# Fitting a minibinder to a Copia-like N-terminal domain

The starting design was a 70-residue minibinder of three helices, set against a largely helical patch of its target, a retrotransposon Copia-like N-terminal domain-containing protein from Pentapetalae.

Target sequence: MCLVSTLLDGNNYLPWSKTVKLALGAKMKLGFINGKTVKPKEDSEEYEQWIRNDCMVRSWILNSISKEIVEAFLYTSSAHELWEELASRYGESNGPMVYQLQREIASA

Starting binder sequence: SIEDRIREFIREFFDEDITPDDLEQLIEQVEAILENHDDGDEDEEDEEDRRNYKAFLRAALRILNELRNQ

Predicted starting complex, target first:
């Protein structure tokens, strides 16, 4: 399953990330990327369902990333880790410059 | 109401840094998701979960269109 109609390509992180958050919010799975759905103890009854959901969310996000860049994220171990790596790579390096341009456009 | 919660949800992660072009792309993506009937996965949820998912996205789309028209 893909959460978006346009895959992440390195130039569209901002609208892509908001689409993913909307879809995950609508699926009631947003907690897997914002840390609010806490991983239970691995020997608990709740763990198997949690890990299935976490793997499913991670898979959905991976399927929403273009094939050219997805390989760098295949080693992540959770949906939360995947989301943090995406934000680190595409949010920090481009965010300040994109934010400045968007602010100038809105104020013009 | 569910619309009020969705409105707050959208307000929290737009933070007013999205361009009009990015907003248009987001709207188009949500429209495409709603038109796609193939949203089955290995956890085939019941009809209520699928209905709630689509209802959430339709409400979000209405709010996004309001933002675009302002």
């Amino acid at each position: 399953m893909c959460l978006v109609s346009t895959l992440l390509d390195g130039n569209n992180y901002l609208p892509w990330s908001k689409t993913v958050k909307l879809a995950l919010g609508a699926k009631m799975k947003l907690g897997f990327i914002n840390g609010k759905t806490v991983k239970p103890k691995e020997d608990s009854e709740e763990y198997e369902q949690w890990i299935r959901n976490d793997c499913m969310v991670r898979s959905w996000i991976l399927n929403s990333i273009s094939k050219e860049i997805v390989e760098a994220f295949l080693y992540t171990s959770s949906a939360h880790e995947l989301w943090e790596e995406l934000a680190s790579r595409y949010g920090e390096s481009n965010g300040p410059m994109v934010y400045q341009l968007q602010r100038e456009i809105a104020s013009a | 109401s569910i619309e009020d919660r969705i409105r707050e949800f959208i307000r929290e992660f737009f933070d007013e840094d999205i361009t009009p072009d990015d907003l248009e792309q987001l709207i188009e993506q949500v429209e495409a998701i709603l038109e796609n009937h193939d949203d089955g996965d290995e956890d085939e949820e019941d009809e209520e979960d699928r209905r709630n998912y689509k209802a959430f996205l339709r409400a979000a789309l209405r709010i996004l269109n309001e933002l675009r028209n302002q």

Binder helices 1 and 3 met around target L22, while helix 2 ran past target P15, K18 and T19 toward the loop holding target V4. All structures and binding outcomes here were computed, and none was measured. Each candidate was made from, and compared with, the running best. Mutations always refer to the binder.

## Helix 3 and the preceding loop

The first candidate combined D43R, L57I and A60W. Binder D43 had rested on target M56, L57 had lain against target L22 and A26, and A60 had grazed target L22. The modelled interface deteriorated sharply, and no reliable binding arrangement emerged. Tryptophan may have been too large for the space beside target L22, but the charge reversal or the branched isoleucine could also have been responsible.

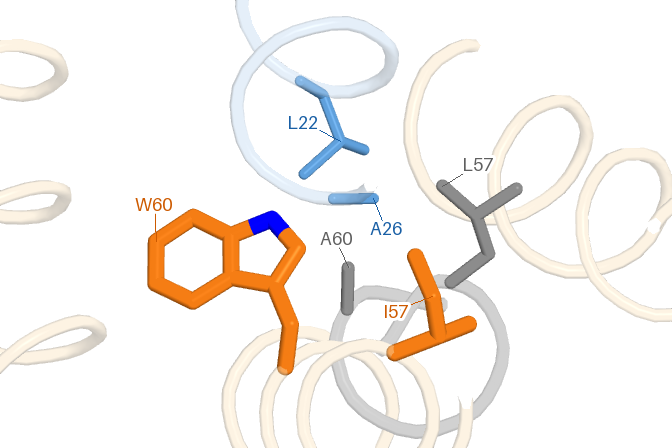
L57I and A60W near target L22 and A26, with old side chains in gray, new ones in orange and target residues in blue. Here and below, any dashes link polar atoms that lie close in one sampled model; the discussion ignores those that don't recur across predictions.

## Helix 2 and the target's N-terminal loop

Next came I33S and D41V. Binder I33 had leaned on target V4, and D41 had only brushed target M1 and W60. This candidate underperformed in silico and could not be placed on the target with confidence. Serine would give up a nonpolar contact with the valine, a plausible cost, though D41V was never tested separately.

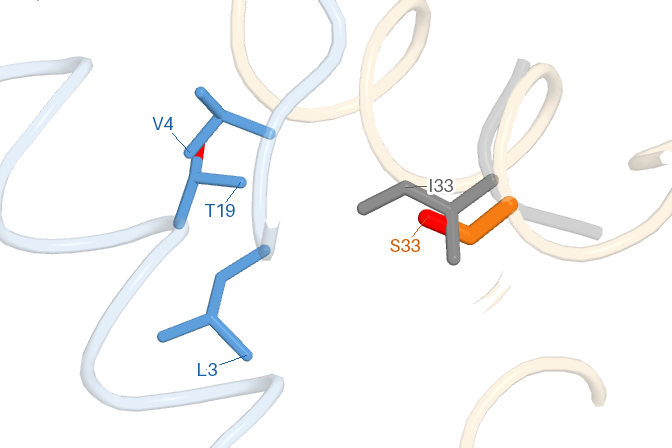
I33S near target L3, V4 and T19, with the variant laid onto the earlier design's pose.

I6A and A32K changed one residue with no lasting target contact and another that just reached target S5. The pair was predicted to improve binding and became the running best. A6 remained out of contact, but K32 lay against target S5, and binder Q29 gained hydrogen bonds to that serine and to the backbone of target T6. Lysine's long side chain may have helped seat helix 2 against the loop, although I6A could have acted indirectly.

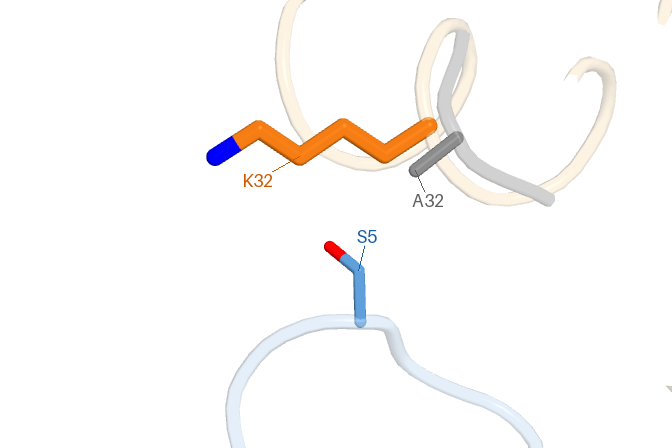
A32K beside target S5.

## The flanks of helices 2 and 3

Another candidate carried D21N and Y53F. Binder D21 had no persistent target partner, whereas Y53 touched target M1, A23, A26 and K27. The modelled interface deteriorated. F53 kept only target A26 and K27, N21 made no steady contact, and binder Q29 lost its hydrogen bond to the target T6 backbone. Removing the tyrosine hydroxyl shortened the side chain's reach, but the lost charge at position 21 might also have mattered.

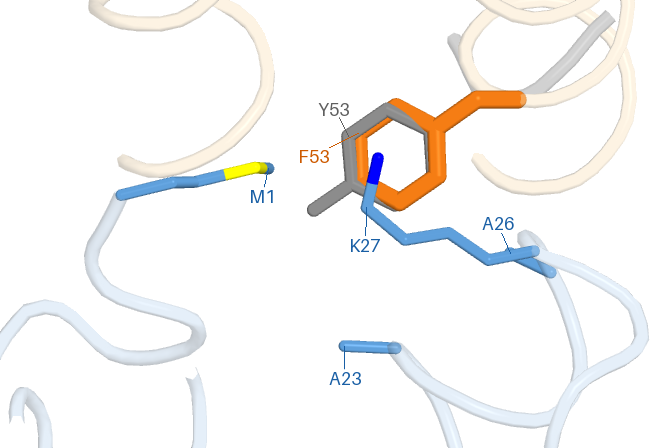
Y53F with target M1, A23, A26 and K27.

Q25R and L57M altered residues that sat against target P15 and A26, respectively. Predicted binding was essentially unchanged, so neither was kept. R25 still rested on the proline, and M57 reached target L22 as well as A26. That extra contact brought no evident benefit in this combination.

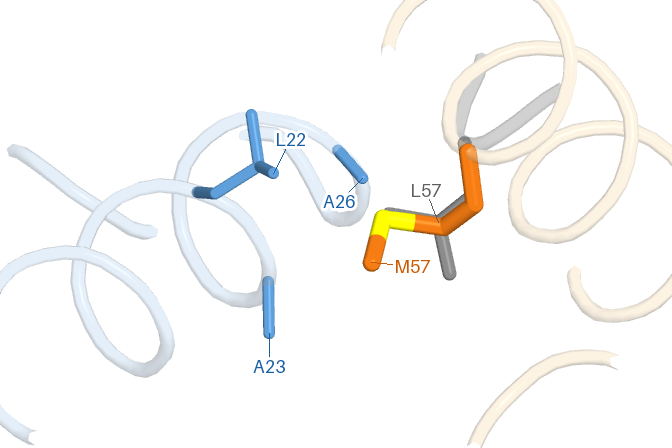
L57M near target L22, A23 and A26.

## Around target L22

F9L stood alone, replacing a helix 1 ring that contacted target K21, L22, G25 and L30. It outperformed the running best in silico and was carried forward. L9 touched only target L22 and L30, but binder I10 and L57 both regained contact with target L22. The smaller side chain probably let its neighbours close around that leucine, so a residue could touch less while the interface as a whole fitted better.

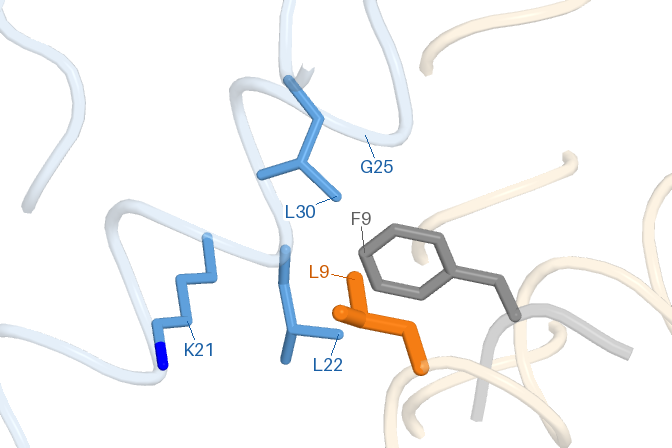
F9L among target K21, L22, G25 and L30.

The following candidate brought together D17G, L34I and L57M. Binder D17 and L34 had no steady contact with the target, while L57 lay on target L22 and A26. The modelled interface improved, and all three mutations entered the running best. G17 grazed target K18, I34 stayed clear of the target, and M57 kept the leucine's partners. These small differences did not explain the gain. Glycine may have relaxed the loop after helix 1, or flexible methionine may have fitted better alongside L9, but neither was isolated.

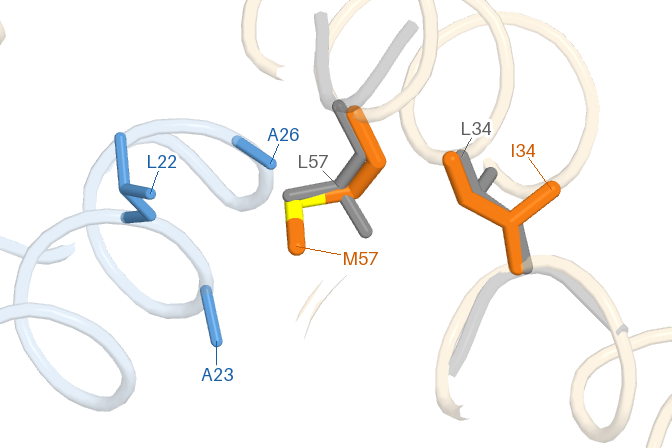
L57M and L34I, shown with target L22, A23 and A26.

## Along the edges of the interface

Q25R was then paired with Q29S. Binder Q25 rested on target P15, while Q29 hydrogen-bonded to target S5 and T6 and lay against T6 and T19. The candidate performed about as well as the running best in silico and was not adopted. S29 retained only target T19, and R25 added target N12. Either the arginine compensated, or the glutamine's hydrogen bonds were worth less than they appeared, as can happen when water offers equally good partners.

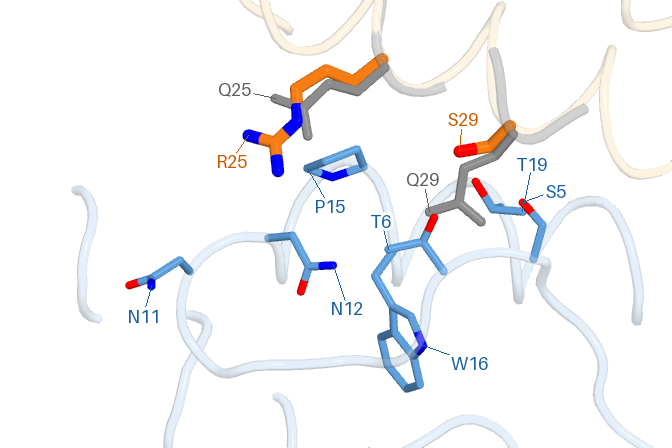
Q29S and Q25R with target S5, T6, N11, N12, P15, W16 and T19.

Y53F returned with I63L. The tyrosine had touched target A23, A26 and K27, and the isoleucine had no regular target contact. The modelled interface held level, leaving the running best in place. F53 lost target A23 but kept A26 and K27, while L63 remained uninvolved. The hydroxyl therefore seemed dispensable here, and the earlier decline with Y53F may have reflected D21N or the different background.

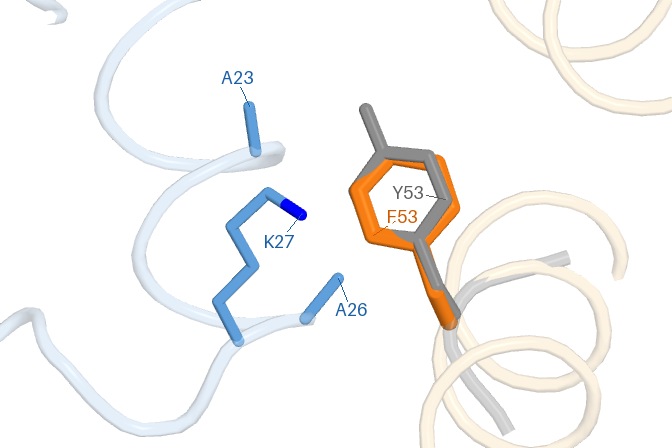
Y53F beside target A23, A26 and K27.

R5K, K32A and H37V came next. Binder R5 hydrogen-bonded to the backbone of target G25 and lay on target M28, K32 rested on target S5, and H37 had no steady partner. Together they were predicted to impair binding. K5 lost the arginine's contacts, A32 only skimmed the serine, and V37 stayed out of contact. Lysine preserved the charge at position 5 but lacked arginine's reach and broad hydrogen-bonding group. That was one likely cost, inseparable here from the other two changes.

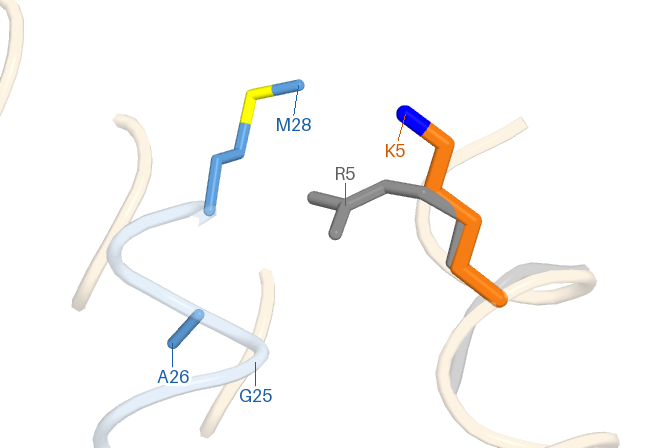
R5K near target G25, A26 and M28.

## Helix 2 over target P15 and T19

Q25R was also tried by itself, replacing the glutamine on target P15. It made no appreciable difference to predicted binding and was left out. R25 touched the same proline, suggesting that either side chain's carbon stem could supply this contact.

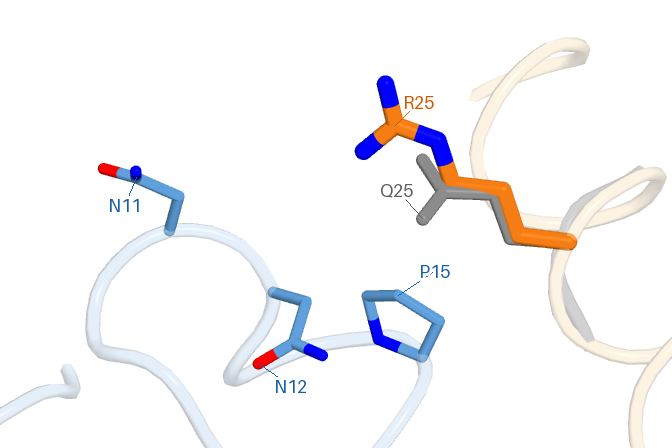
Q25R with target N11, N12 and P15.

L26N replaced a leucine nestled against target K18, T19 and L22. The mutation was predicted to diminish binding. N26 formed hydrogen bonds to target T19 and the backbone of target P15, but gave up the leucine's packing. Polar groups must shed water to enter an interface, and the new bonds apparently did not make up for that cost and the lost nonpolar surface.

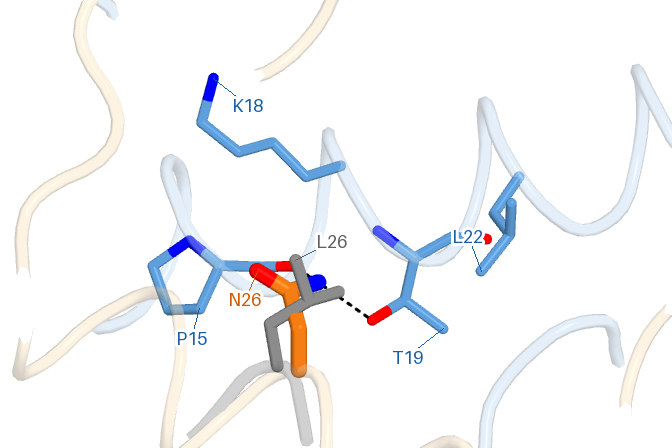
L26N among target P15, K18, T19 and L22.

## The patch at target G25 and A26

One candidate placed glutamine at three sites through R5Q, G17Q and F56Q. Binder R5 had engaged target G25 and M28, G17 had brushed target K18, and F56 had covered target L22, G25 and A26. It underperformed badly in silico. Q5 and Q17 made no lasting contacts, and Q56 kept only target A26. Glycine and alanine leave a shallow surface that a flat ring can cover well, so losing F56 probably hurt, although all three mutations could have contributed.

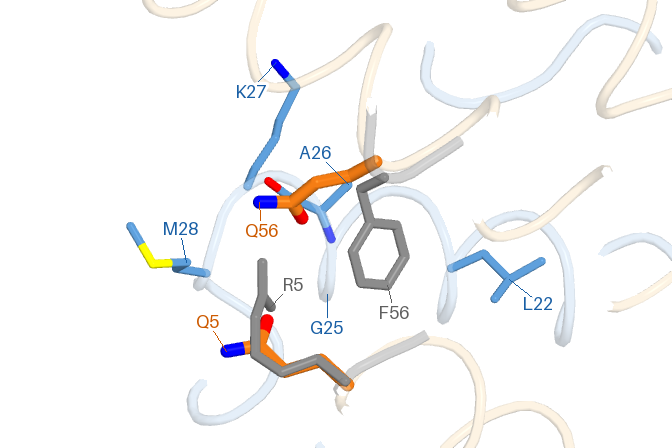
F56Q and R5Q with target L22, G25, A26, K27 and M28.

## Helix 2 and its adjoining loop

Q25R appeared again with D38E. Binder Q25 lay on target P15, and D38 had no consistent target contact. The modelled interface neither improved nor deteriorated appreciably, and the running best stood. R25 reached target N12 as well as P15, E38 found no partner, and binder I18 lost contact with target K18. As before, arginine at position 25 seemed tolerated without offering an advantage.

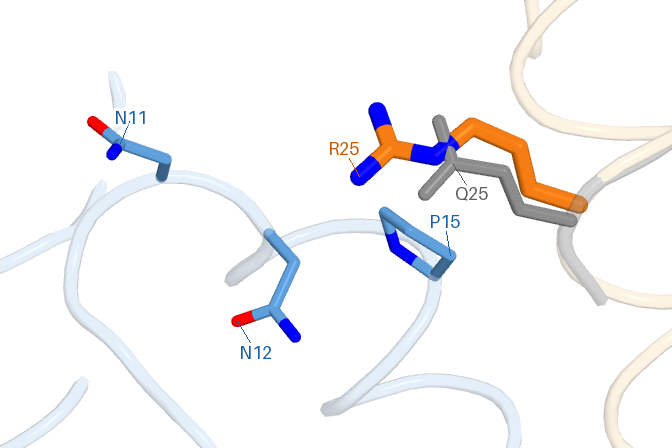
Q25R beside target N11, N12 and P15.

L26M offered another nonpolar side chain in place of the leucine on target K18, T19 and L22. It was predicted to impair binding. M26 kept target K18 and L22 but traded T19 for P15, and binder Q29 lost a hydrogen bond to target S5. Taken with L26N, this suggested that the site favored leucine's compact, branched shape as well as its hydrophobicity.

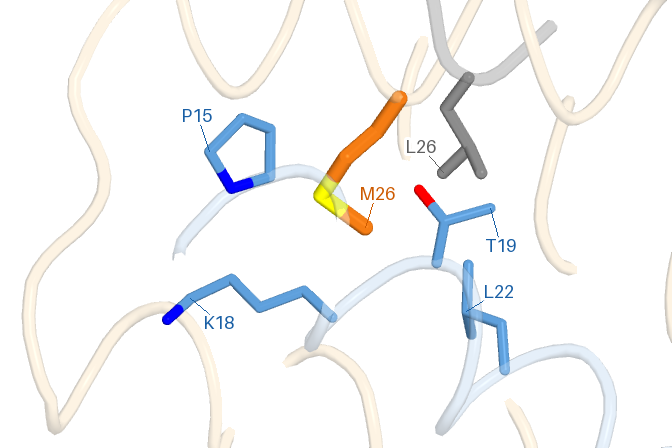
L26M among target P15, K18, T19 and L22.

## Where helices 1 and 3 meet the target

L9E and F56L changed the leucine on target L22 and L30 and the ring over target L22, G25 and A26. Predicted binding was greatly diminished. E9 retained only target L22, L56 retained only target A26, and binder I10 lost its contact with target L22. A charge among leucines and a smaller side chain at position 56 were both plausible liabilities, and their effects could not be separated.

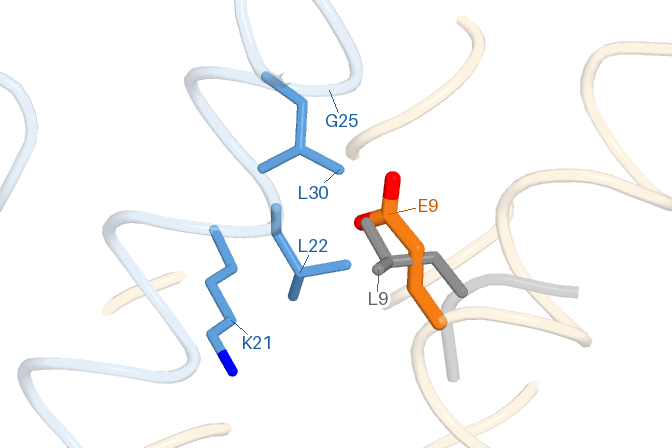
L9E near target K21, L22, G25 and L30.

L9F restored the original phenylalanine in place of the leucine touching target L22 and L30. The modelled interface deteriorated severely. F9 again reached target K21, L22, G25 and L30, while binder F56 lost target G25. The two rings may have competed for the same surface. This reversal agreed with F9L in favoring leucine, now in a background containing G17, I34 and M57.

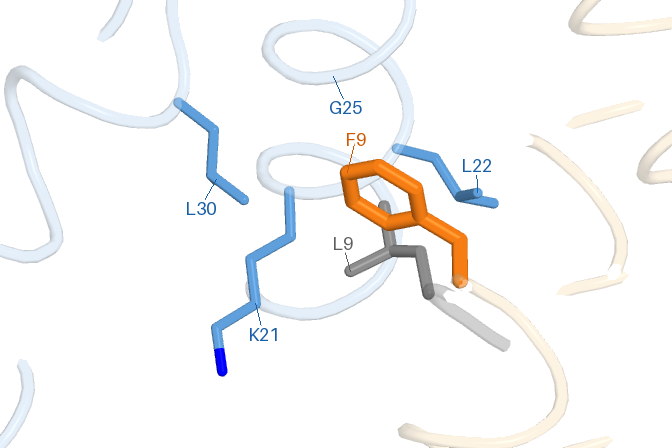
L9F among target K21, L22, G25 and L30.

## The resulting complex

The best design overall carried I6A, F9L, D17G, A32K, L34I and L57M. It far outperformed the starting design in silico, and its interface was predicted with confidence.

Final binder sequence: SIEDRARELIREFFDEGITPDDLEQLIEQVEKIIENHDDGDEDEEDEEDRRNYKAFMRAALRILNELRNQ

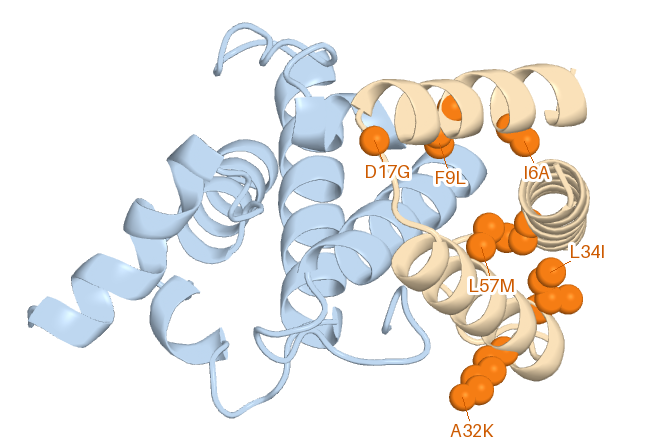
The whole final complex, with the target in pale blue, the binder in pale orange and side chains that differ from the start as orange spheres.

## What this target wants from a binder

The predictions favored a closely fitted nonpolar cluster around target L22, supplied by binder L9, I10, F13, L26, F56, M57 and A60. The clearest evidence was for leucine at positions 9 and 26. An aromatic ring over target G25 and A26 at position 56 also appeared valuable, though it was only changed alongside other residues, and position 57 accommodated leucine or methionine.

At the rim, the models supported keeping R5 at the target G25 backbone, K32 beside target S5, nonpolar I33 on target V4 and a ring at position 53, all on evidence from combined mutations. Binder E16 formed salt bridges with target K18 and K21 but was never varied. Position 25 accepted glutamine or arginine, and serine at position 29 was tolerated alongside R25.

The predictions argued against phenylalanine at position 9, asparagine or methionine at position 26 and, less directly, charge or added bulk next to target L22. They favored a good collective fit around that leucine over extra contacts from any one side chain.